A proline at the start of a helix marked one end of the binding site on the target, a DUF7674 domain-containing protein from Flavobacterium. Beyond it lay a helical surface of leucines bordered by lysines. All structures were predicted, and each effect came from comparing computed interface scores rather than from measurement.

Target sequence: MKTKIYEAIQQWIPDSKNWFDFPSTNDETINQYALLKSVARFCNEKMDSTDEEEAESAKEVIRVINMLYESGNQYTRNAIENEFFTELSTQENPASLKKHLSLLSKESKQGYLKTLLEN

Starting minibinder, 66 residues: QSPKEILEMYLIKLEVLLEKSEEKDGGFSEAIQEALIKGLNEAIENPSEEKVEEWREVLKNILAML

Folding the sequences together gives this model.
């Protein structure tokens, strides 16, 4: 799954091509970790936007993350936990936590809580 | 983040954890759930770093049972 996270995001969200910087180093693992961090920053920046299209874009990203977390192997789940969940959590307050938990699937919710409590 | 804000977020997390526990195996008794929620609300009203650590461990223990 090392090279497939950015392909999945682009496949499920065709408009996302220009939303993120897609890293192009020779190390695909570093590229995917950097991508997941960038994607989480996008969600943190857009979730509270007054522009409904921007807020919806962040929600669509979280839906793709849910699918990857639920269907992925342990390598994929670890990457999401280590990079996406960790970065998403850096600016949490009660309101943002409620919003994020409402958008995360059942299994992603448990993984996010694990990440939050182990930090 | 202040201890009070952290404990407020712990209450949100506790509610999710109790819901998941109930889905898995019938969860905690209603009396225990009420005691946990009441105890955490009391901690929110008198917050401290010690209570943050204590409640973090409580939440981790609940998560580990899932």
């Amino acid at each position: 799954m090392k090279t497939k996270i950015y392909e999945a995001i682009q496949q499920w969200i065709p408009d996302s091509k220009n939303w993120f910087d897609f890293p192009s180093t020779n190390d695909e693992t570093i590229n995917q970790y950097a991508l997941l961090k960038s994607v989480a920053r996008f969600c943190n920046e857009k979730m509270d936007s007054t522009d409904e299209e921007e807020a919806e874009s962040a929600k669509e990203v979280i839906r793709v993350i849910n699918m990857l977390y639920e269907s992925g192997n342990q390598y994929t789940r670890n990457a999401i936990e280590n990079e996406f969940f960790t970065e998403l959590s850096t600016q949490e307050n009660p309101a943002s936590l409620k919003k994020h938990l409402s958008l995360l699937s059942k299994e992603s919710k448990q993984g996010y809580l694990k990440t939050l409590l182990e930090n | 983040q202040s201890p009070k804000e952290i404990l407020e977020m712990y209450l949100i997390k506790l509610e999710v954890l109790l819901e998941k526990s109930e889905e898995k195996d019938g969860g905690f008794s209603e009396a225990i759930q009420e005691a946990l929620i009441k105890g955490l609300n009391e901690a929110i009203e008198n917050p401290s770093e010690e209570k943050v650590e204590e409640w973090r461990e409580v939440l981790k223990n609940i998560l580990a049972m899932l």

Binder helix 1 ran from the proline, target P94, across target L97 and L113 to target K106, while binder helix 3 met target K114 and L117. Each mutant was made from the best design so far and compared with it.

## Mutant 1: L63K

L63K was inferior to the starting design by the score. In binder helix 3, L63 had rested against target K114, whereas the mutant could not be placed reliably on the target. Repulsion between the two lysines was a plausible cause.

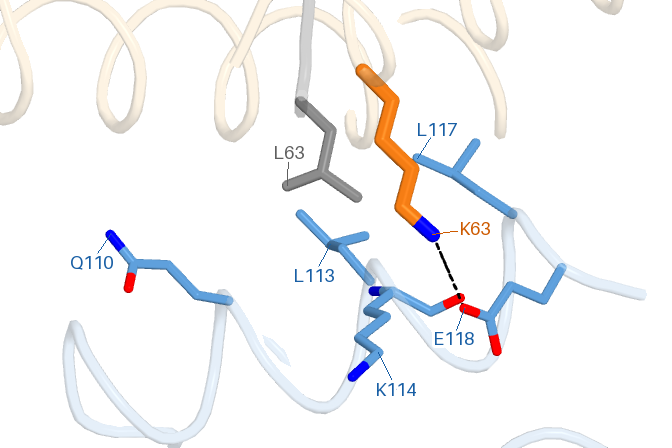
L63K near target L113, K114 and L117, with the old side chain in gray, the new one in orange and target residues in blue. Each close-up shows one of several predicted models, with close polar atoms joined by dashes; some don't hold up in repeat predictions, and the text doesn't count them.

## Mutant 2: E8G+L63F

With E8G+L63F, the modelled interface deteriorated. Binder E8 in helix 1 had only grazed target P94, and L63 had contacted target K114. No dependable binding arrangement emerged for the mutant. Glycine may have destabilized the helix, but the two effects could not be separated.

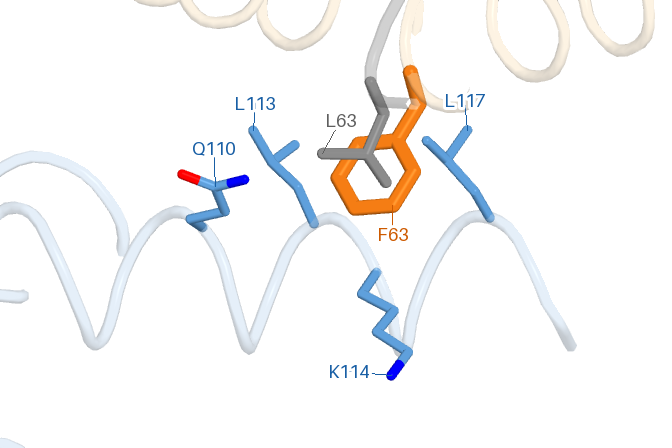
L63F beside target Q110, L113, K114 and L117.

## Mutant 3: Q1M+E5Q

Q1M+E5Q weakened the modelled interaction, so the starting design was kept. The binder's N-terminal Q1 had hydrogen-bonded to the backbone of target E92, and E5 in helix 1 had lain against target P94. A methionine side chain is a poor hydrogen-bonding partner, but the mutant's placement was too uncertain to support an explanation.

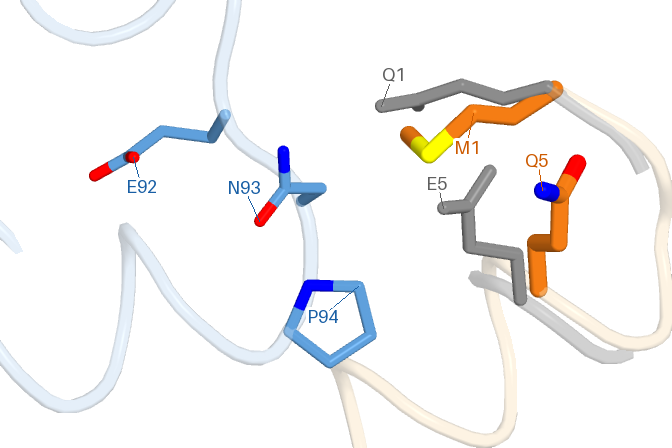
Q1M+E5Q with target E92, N93 and P94.

## Mutant 4: E5V+L36Y

E5V+L36Y improved the modelled interface greatly, and both mutations were carried forward. Binder V5 touched target P94 as the glutamate had, and a small nonpolar side chain may have suited the proline ring better. In binder helix 2, neither L36 nor Y36 made lasting contact with the target, while K60 in helix 3 gained a contact with target L117. An indirect effect of Y36 remained possible, so neither mutation could be credited alone.

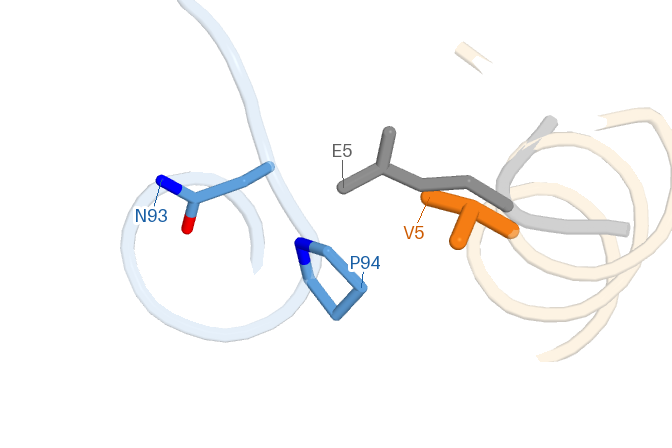
E5V next to target N93 and P94.

## Mutant 5: K13M+V16E

K13M+V16E was far superior by the score and became the best design so far. In binder helix 1, M13 kept the lysine's contacts with target L97, L113 and L116 and added L117. Binder V16 had touched target K109 and L113, whereas E16 lay against L101 and K109 and formed a salt bridge with the latter. The pair probably matched the surface better by removing a charge from among the leucines and placing an acid beside a lysine, although their separate shares were unknown.

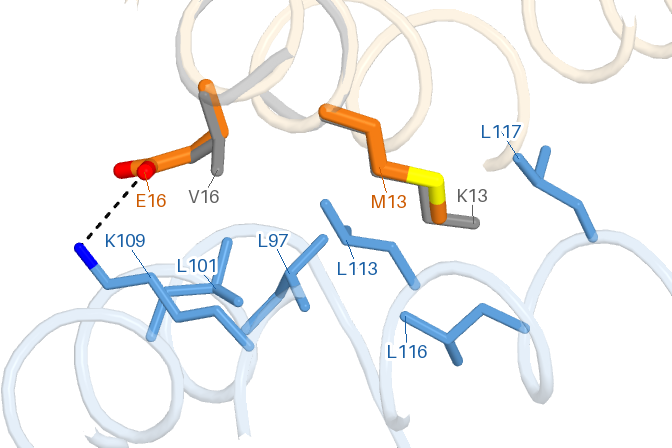
K13M+V16E among target L97, L101, K109, L113, L116 and L117.

## Mutant 6: R56F

The modelled interaction got weaker with R56F. In binder helix 3, R56 had hydrogen-bonded to the backbone of target L117. F56 leaned on that leucine instead, and binder L63 also reached it. The added nonpolar contact apparently did not repay the lost hydrogen bond.

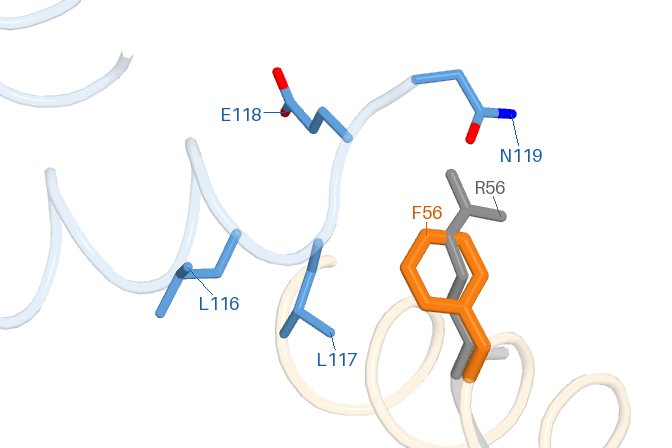
R56F near target L116, L117, E118 and N119.

## Mutant 7: V5W+M9L

V5W+M9L caused a large deterioration of the modelled interface. Binder M9, in helix 1, had spanned target E92, N93, P94 and L97, but L9 no longer reached E92. Binder W5 contacted target E92 and N93 in place of P94, and binder Q1 lost its hydrogen bond to E92. The bulky tryptophan, the shorter, branched leucine or both may have disturbed the fit along this target loop.

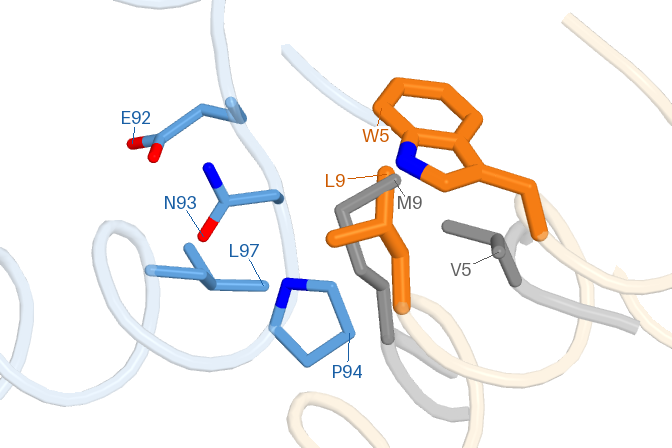
V5W+M9L with target E92, N93, P94 and L97.

## Mutant 8: E23K+L63W

E23K+L63W left the score essentially unchanged and was not retained. Binder E23 in helix 1 had formed a salt bridge with target K106, while K23 found no stable partner. Binder W63 preserved the contact with target K114 and also lay against Q110, hydrogen-bonding to its backbone. A loss and a gain may have cancelled, or both may have mattered little.

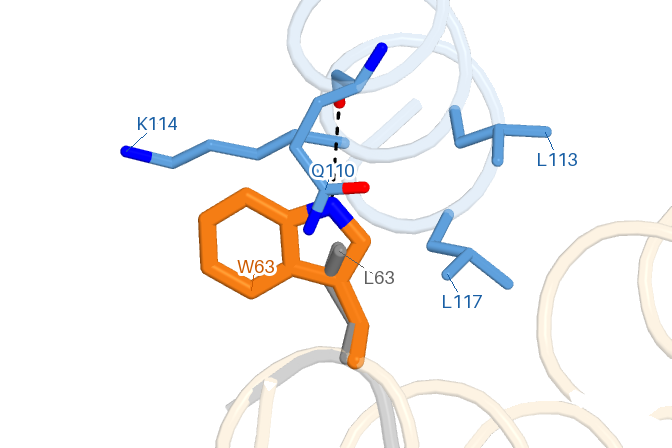
L63W alongside target Q110, L113, K114 and L117.

## Mutant 9: M9Y+M13I

M9Y+M13I was far inferior by the score. Binder Y9 kept target E92 and L97 but exchanged N93 and P94 for L116, and binder I13 lost target L97. Binder Q1, V5 and L17 also lost their respective contacts with target E92, P94 and L113. Such widespread losses suggested that helix 1 sat differently once a ring and a branched side chain replaced its flexible methionines.

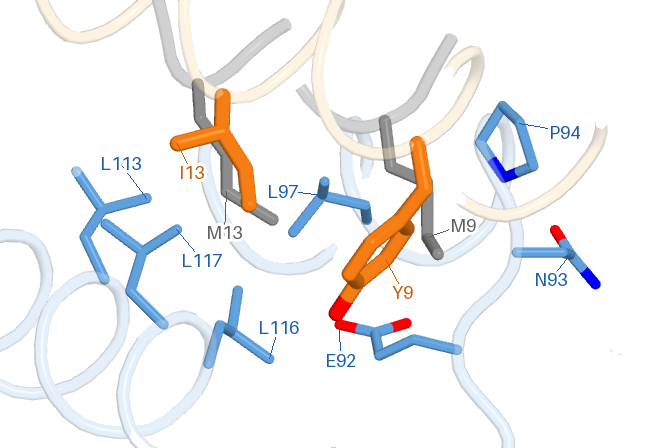
M9Y+M13I with target E92, P94, L97, L113, L116 and L117.

## Mutant 10: M9H+E23W

With M9H+E23W, the modelled interaction became much weaker. Binder H9 retained only target L97 among the methionine's partners, now touching S89 and hydrogen-bonding to Y112. Binder W23 merely brushed target K106, with no salt bridge. Although binder L63 gained target L113, binder Q1, V5 and M13 lost their respective contacts with target E92, P94 and L97. The new hydrogen bond seemed a poor exchange for these losses.

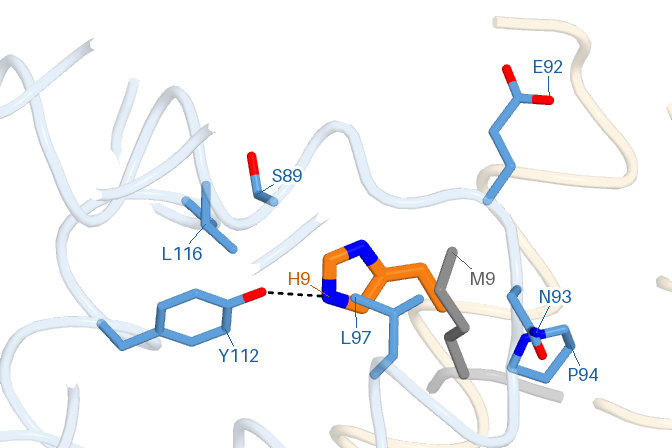
M9H amid target S89, E92, P94, L97 and Y112.

## Mutant 11: M9Q+L66H

M9Q+L66H proved inferior by the score. Binder Q9 stayed against target N93, P94 and L97 and hydrogen-bonded to the E92 backbone. At the binder's C-terminus, H66 hardly reached target Q110, like L66 before it. Binder L63 gained target L113, but the V5 contact with target P94 and the E23 salt bridge disappeared, and binder K20 approached the like charge of target K109. Glutamine may have mimicked methionine's shape while being too polar for this patch.

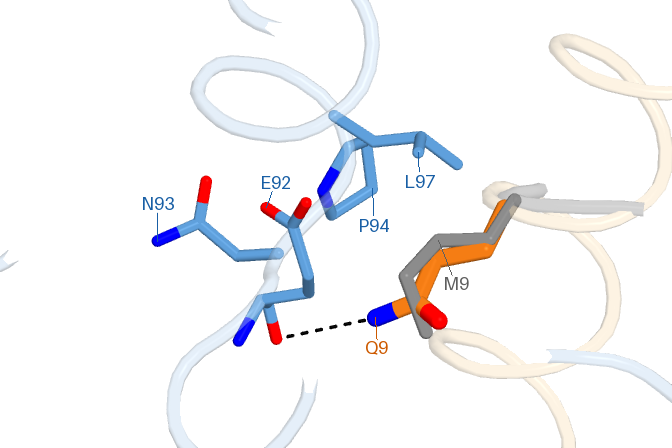
M9Q facing target E92, N93, P94 and L97.

## Mutant 12: L17I+R56K

The modelled interface held about level with L17I+R56K, and neither mutation was kept. In binder helix 1, I17 largely withdrew from target L113, which binder L63 now contacted. Binder K56 hydrogen-bonded to the backbone of target N119 instead of L117. Together with R56F, this suggested that position 56 benefited from a flexible, positively charged donor able to reach the target's C-terminal backbone.

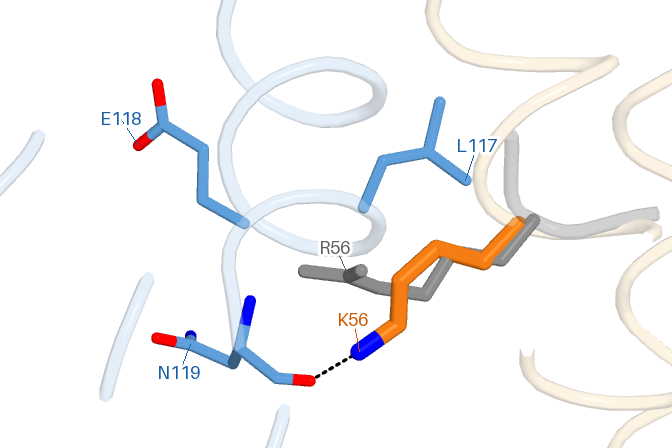
R56K beside target L117, E118 and N119.

## Mutant 13: M9R+R56Y

The modelled interface deteriorated sharply with M9R+R56Y. The prediction did not settle on a trustworthy complex, so no new contacts could be assigned. The pair introduced a charge where binder M9 had covered target P94 and L97, and removed the arginine that had bonded to the target backbone. Either change could have contributed.

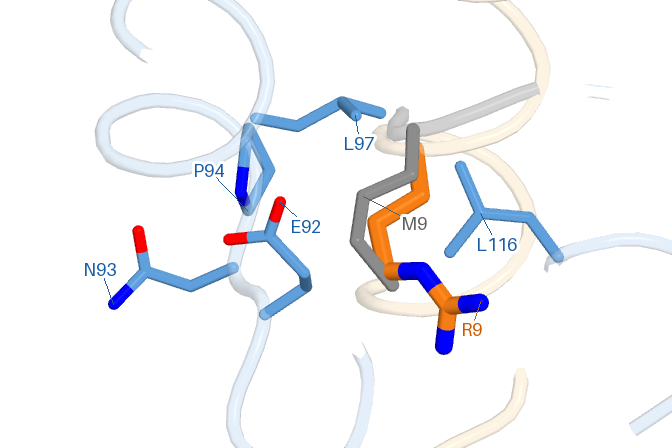
M9R near target E92, N93, P94, L97 and L116.

## Mutant 14: K20L

K20L strengthened the modelled interaction and was carried forward. Binder K20 in helix 1 had hydrogen-bonded to target Q110 in the starting design, but by this stage only skimmed K106 and Q110. L20 settled against target K106, while binder R56 and L66 gained packing against target L117 and Q110, respectively. Leucine probably suited the hydrocarbon portion of K106 while removing a positive charge from a lysine-rich neighborhood.

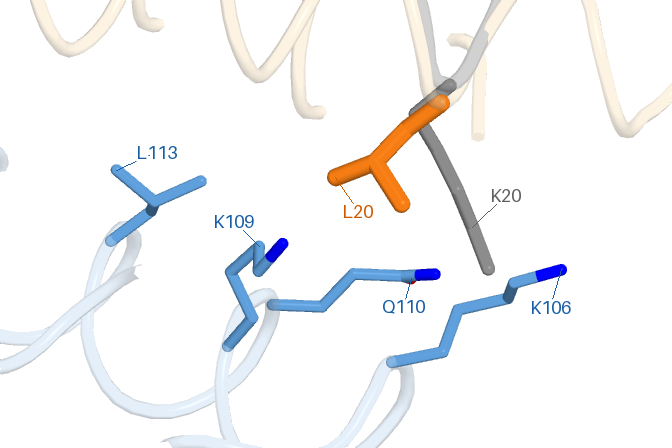
K20L with target K106, K109, Q110 and L113.

## Mutant 15: L63F

L63F alone made no appreciable difference to the score, and leucine was kept. Binder F63 added target Q110, L113 and L117 to the existing K114 contact. Binder L20 gained target Q110, while R56 stopped packing against target L117. Broader contact thus brought no predicted benefit. The result also cast suspicion on E8G in mutant 2, although the surrounding sequence had since changed.

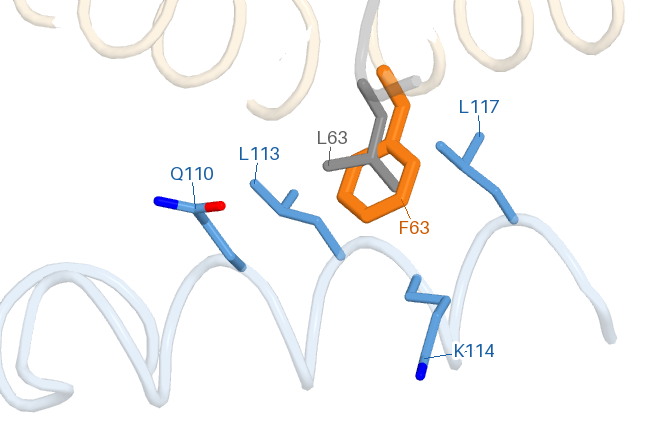
L63F among target Q110, L113, K114 and L117.

## Mutant 16: M13Y+L20R

M13Y+L20R made the modelled interaction far weaker and was discarded. Binder Y13 touched the same target leucines as M13. Binder R20 traded the contact with target K106 for a salt bridge to E107 and a hydrogen bond to Q110, while binder L66 lost target Q110. These contacts did not explain so large a decline, though tyrosine may have fitted poorly among the leucines, and arginine restored a positive charge near the target lysines.

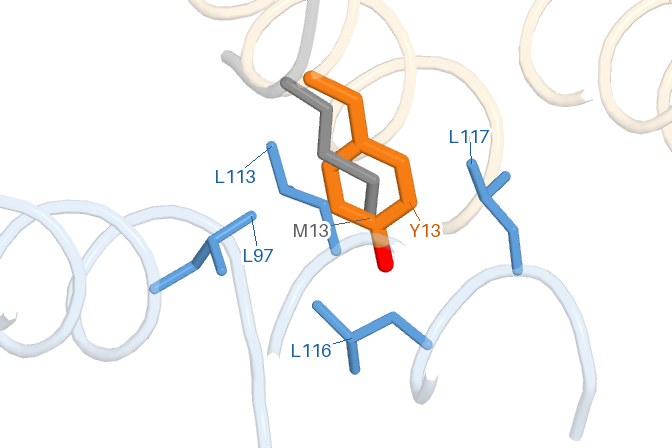
M13Y next to target L97, L113, L116 and L117.

## Final design and target preferences

The best design overall carried E5V+K13M+V16E+K20L+L36Y. It was far superior to the start by the score, and its interface was predicted with confidence.

Final sequence: QSPKVILEMYLIMLEELLELSEEKDGGFSEAIQEAYIKGLNEAIENPSEEKVEEWREVLKNILAML

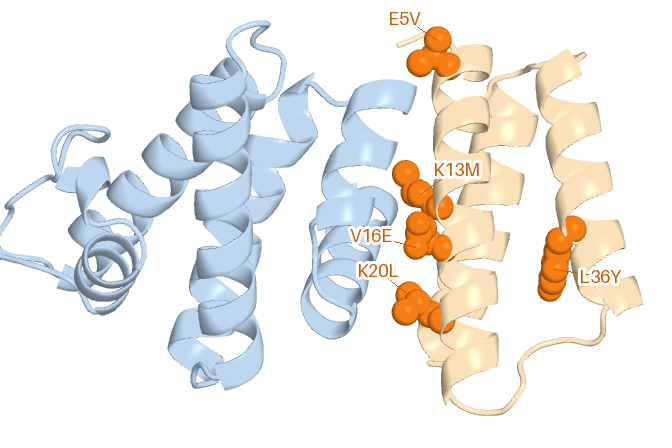
The final complex, with the target in pale blue, the binder in pale orange and side chains that differ from the start as orange spheres.

The predictions favored a nonpolar face on binder helix 1, with V5 against target P94 and with M9, I12, M13 and L17 covering the stretch from that proline across the leucines. Flexible methionines appeared best suited to positions 9 and 13. Every mutant that replaced either was inferior, although each carried a second mutation.

Toward the target's lysines, the favored binder paired E16 with target K109 and placed the uncharged L20 against target K106. Binder E23 also paired with K106, but was not shown to be essential. On helix 3, the predictions favored a hydrogen-bond donor such as arginine or lysine at position 56, with L59 and K60 resting on target L117. Position 63 accepted leucine or an aromatic residue, without evident gain from the extra bulk.

The predictions argued against lysine at binder positions 20 and 63 and phenylalanine at 56. Less directly, the paired mutations argued against polar, charged, branched or aromatic replacements for the two methionines, and against changes that pulled the binder's N-terminal end away from target E92 and P94.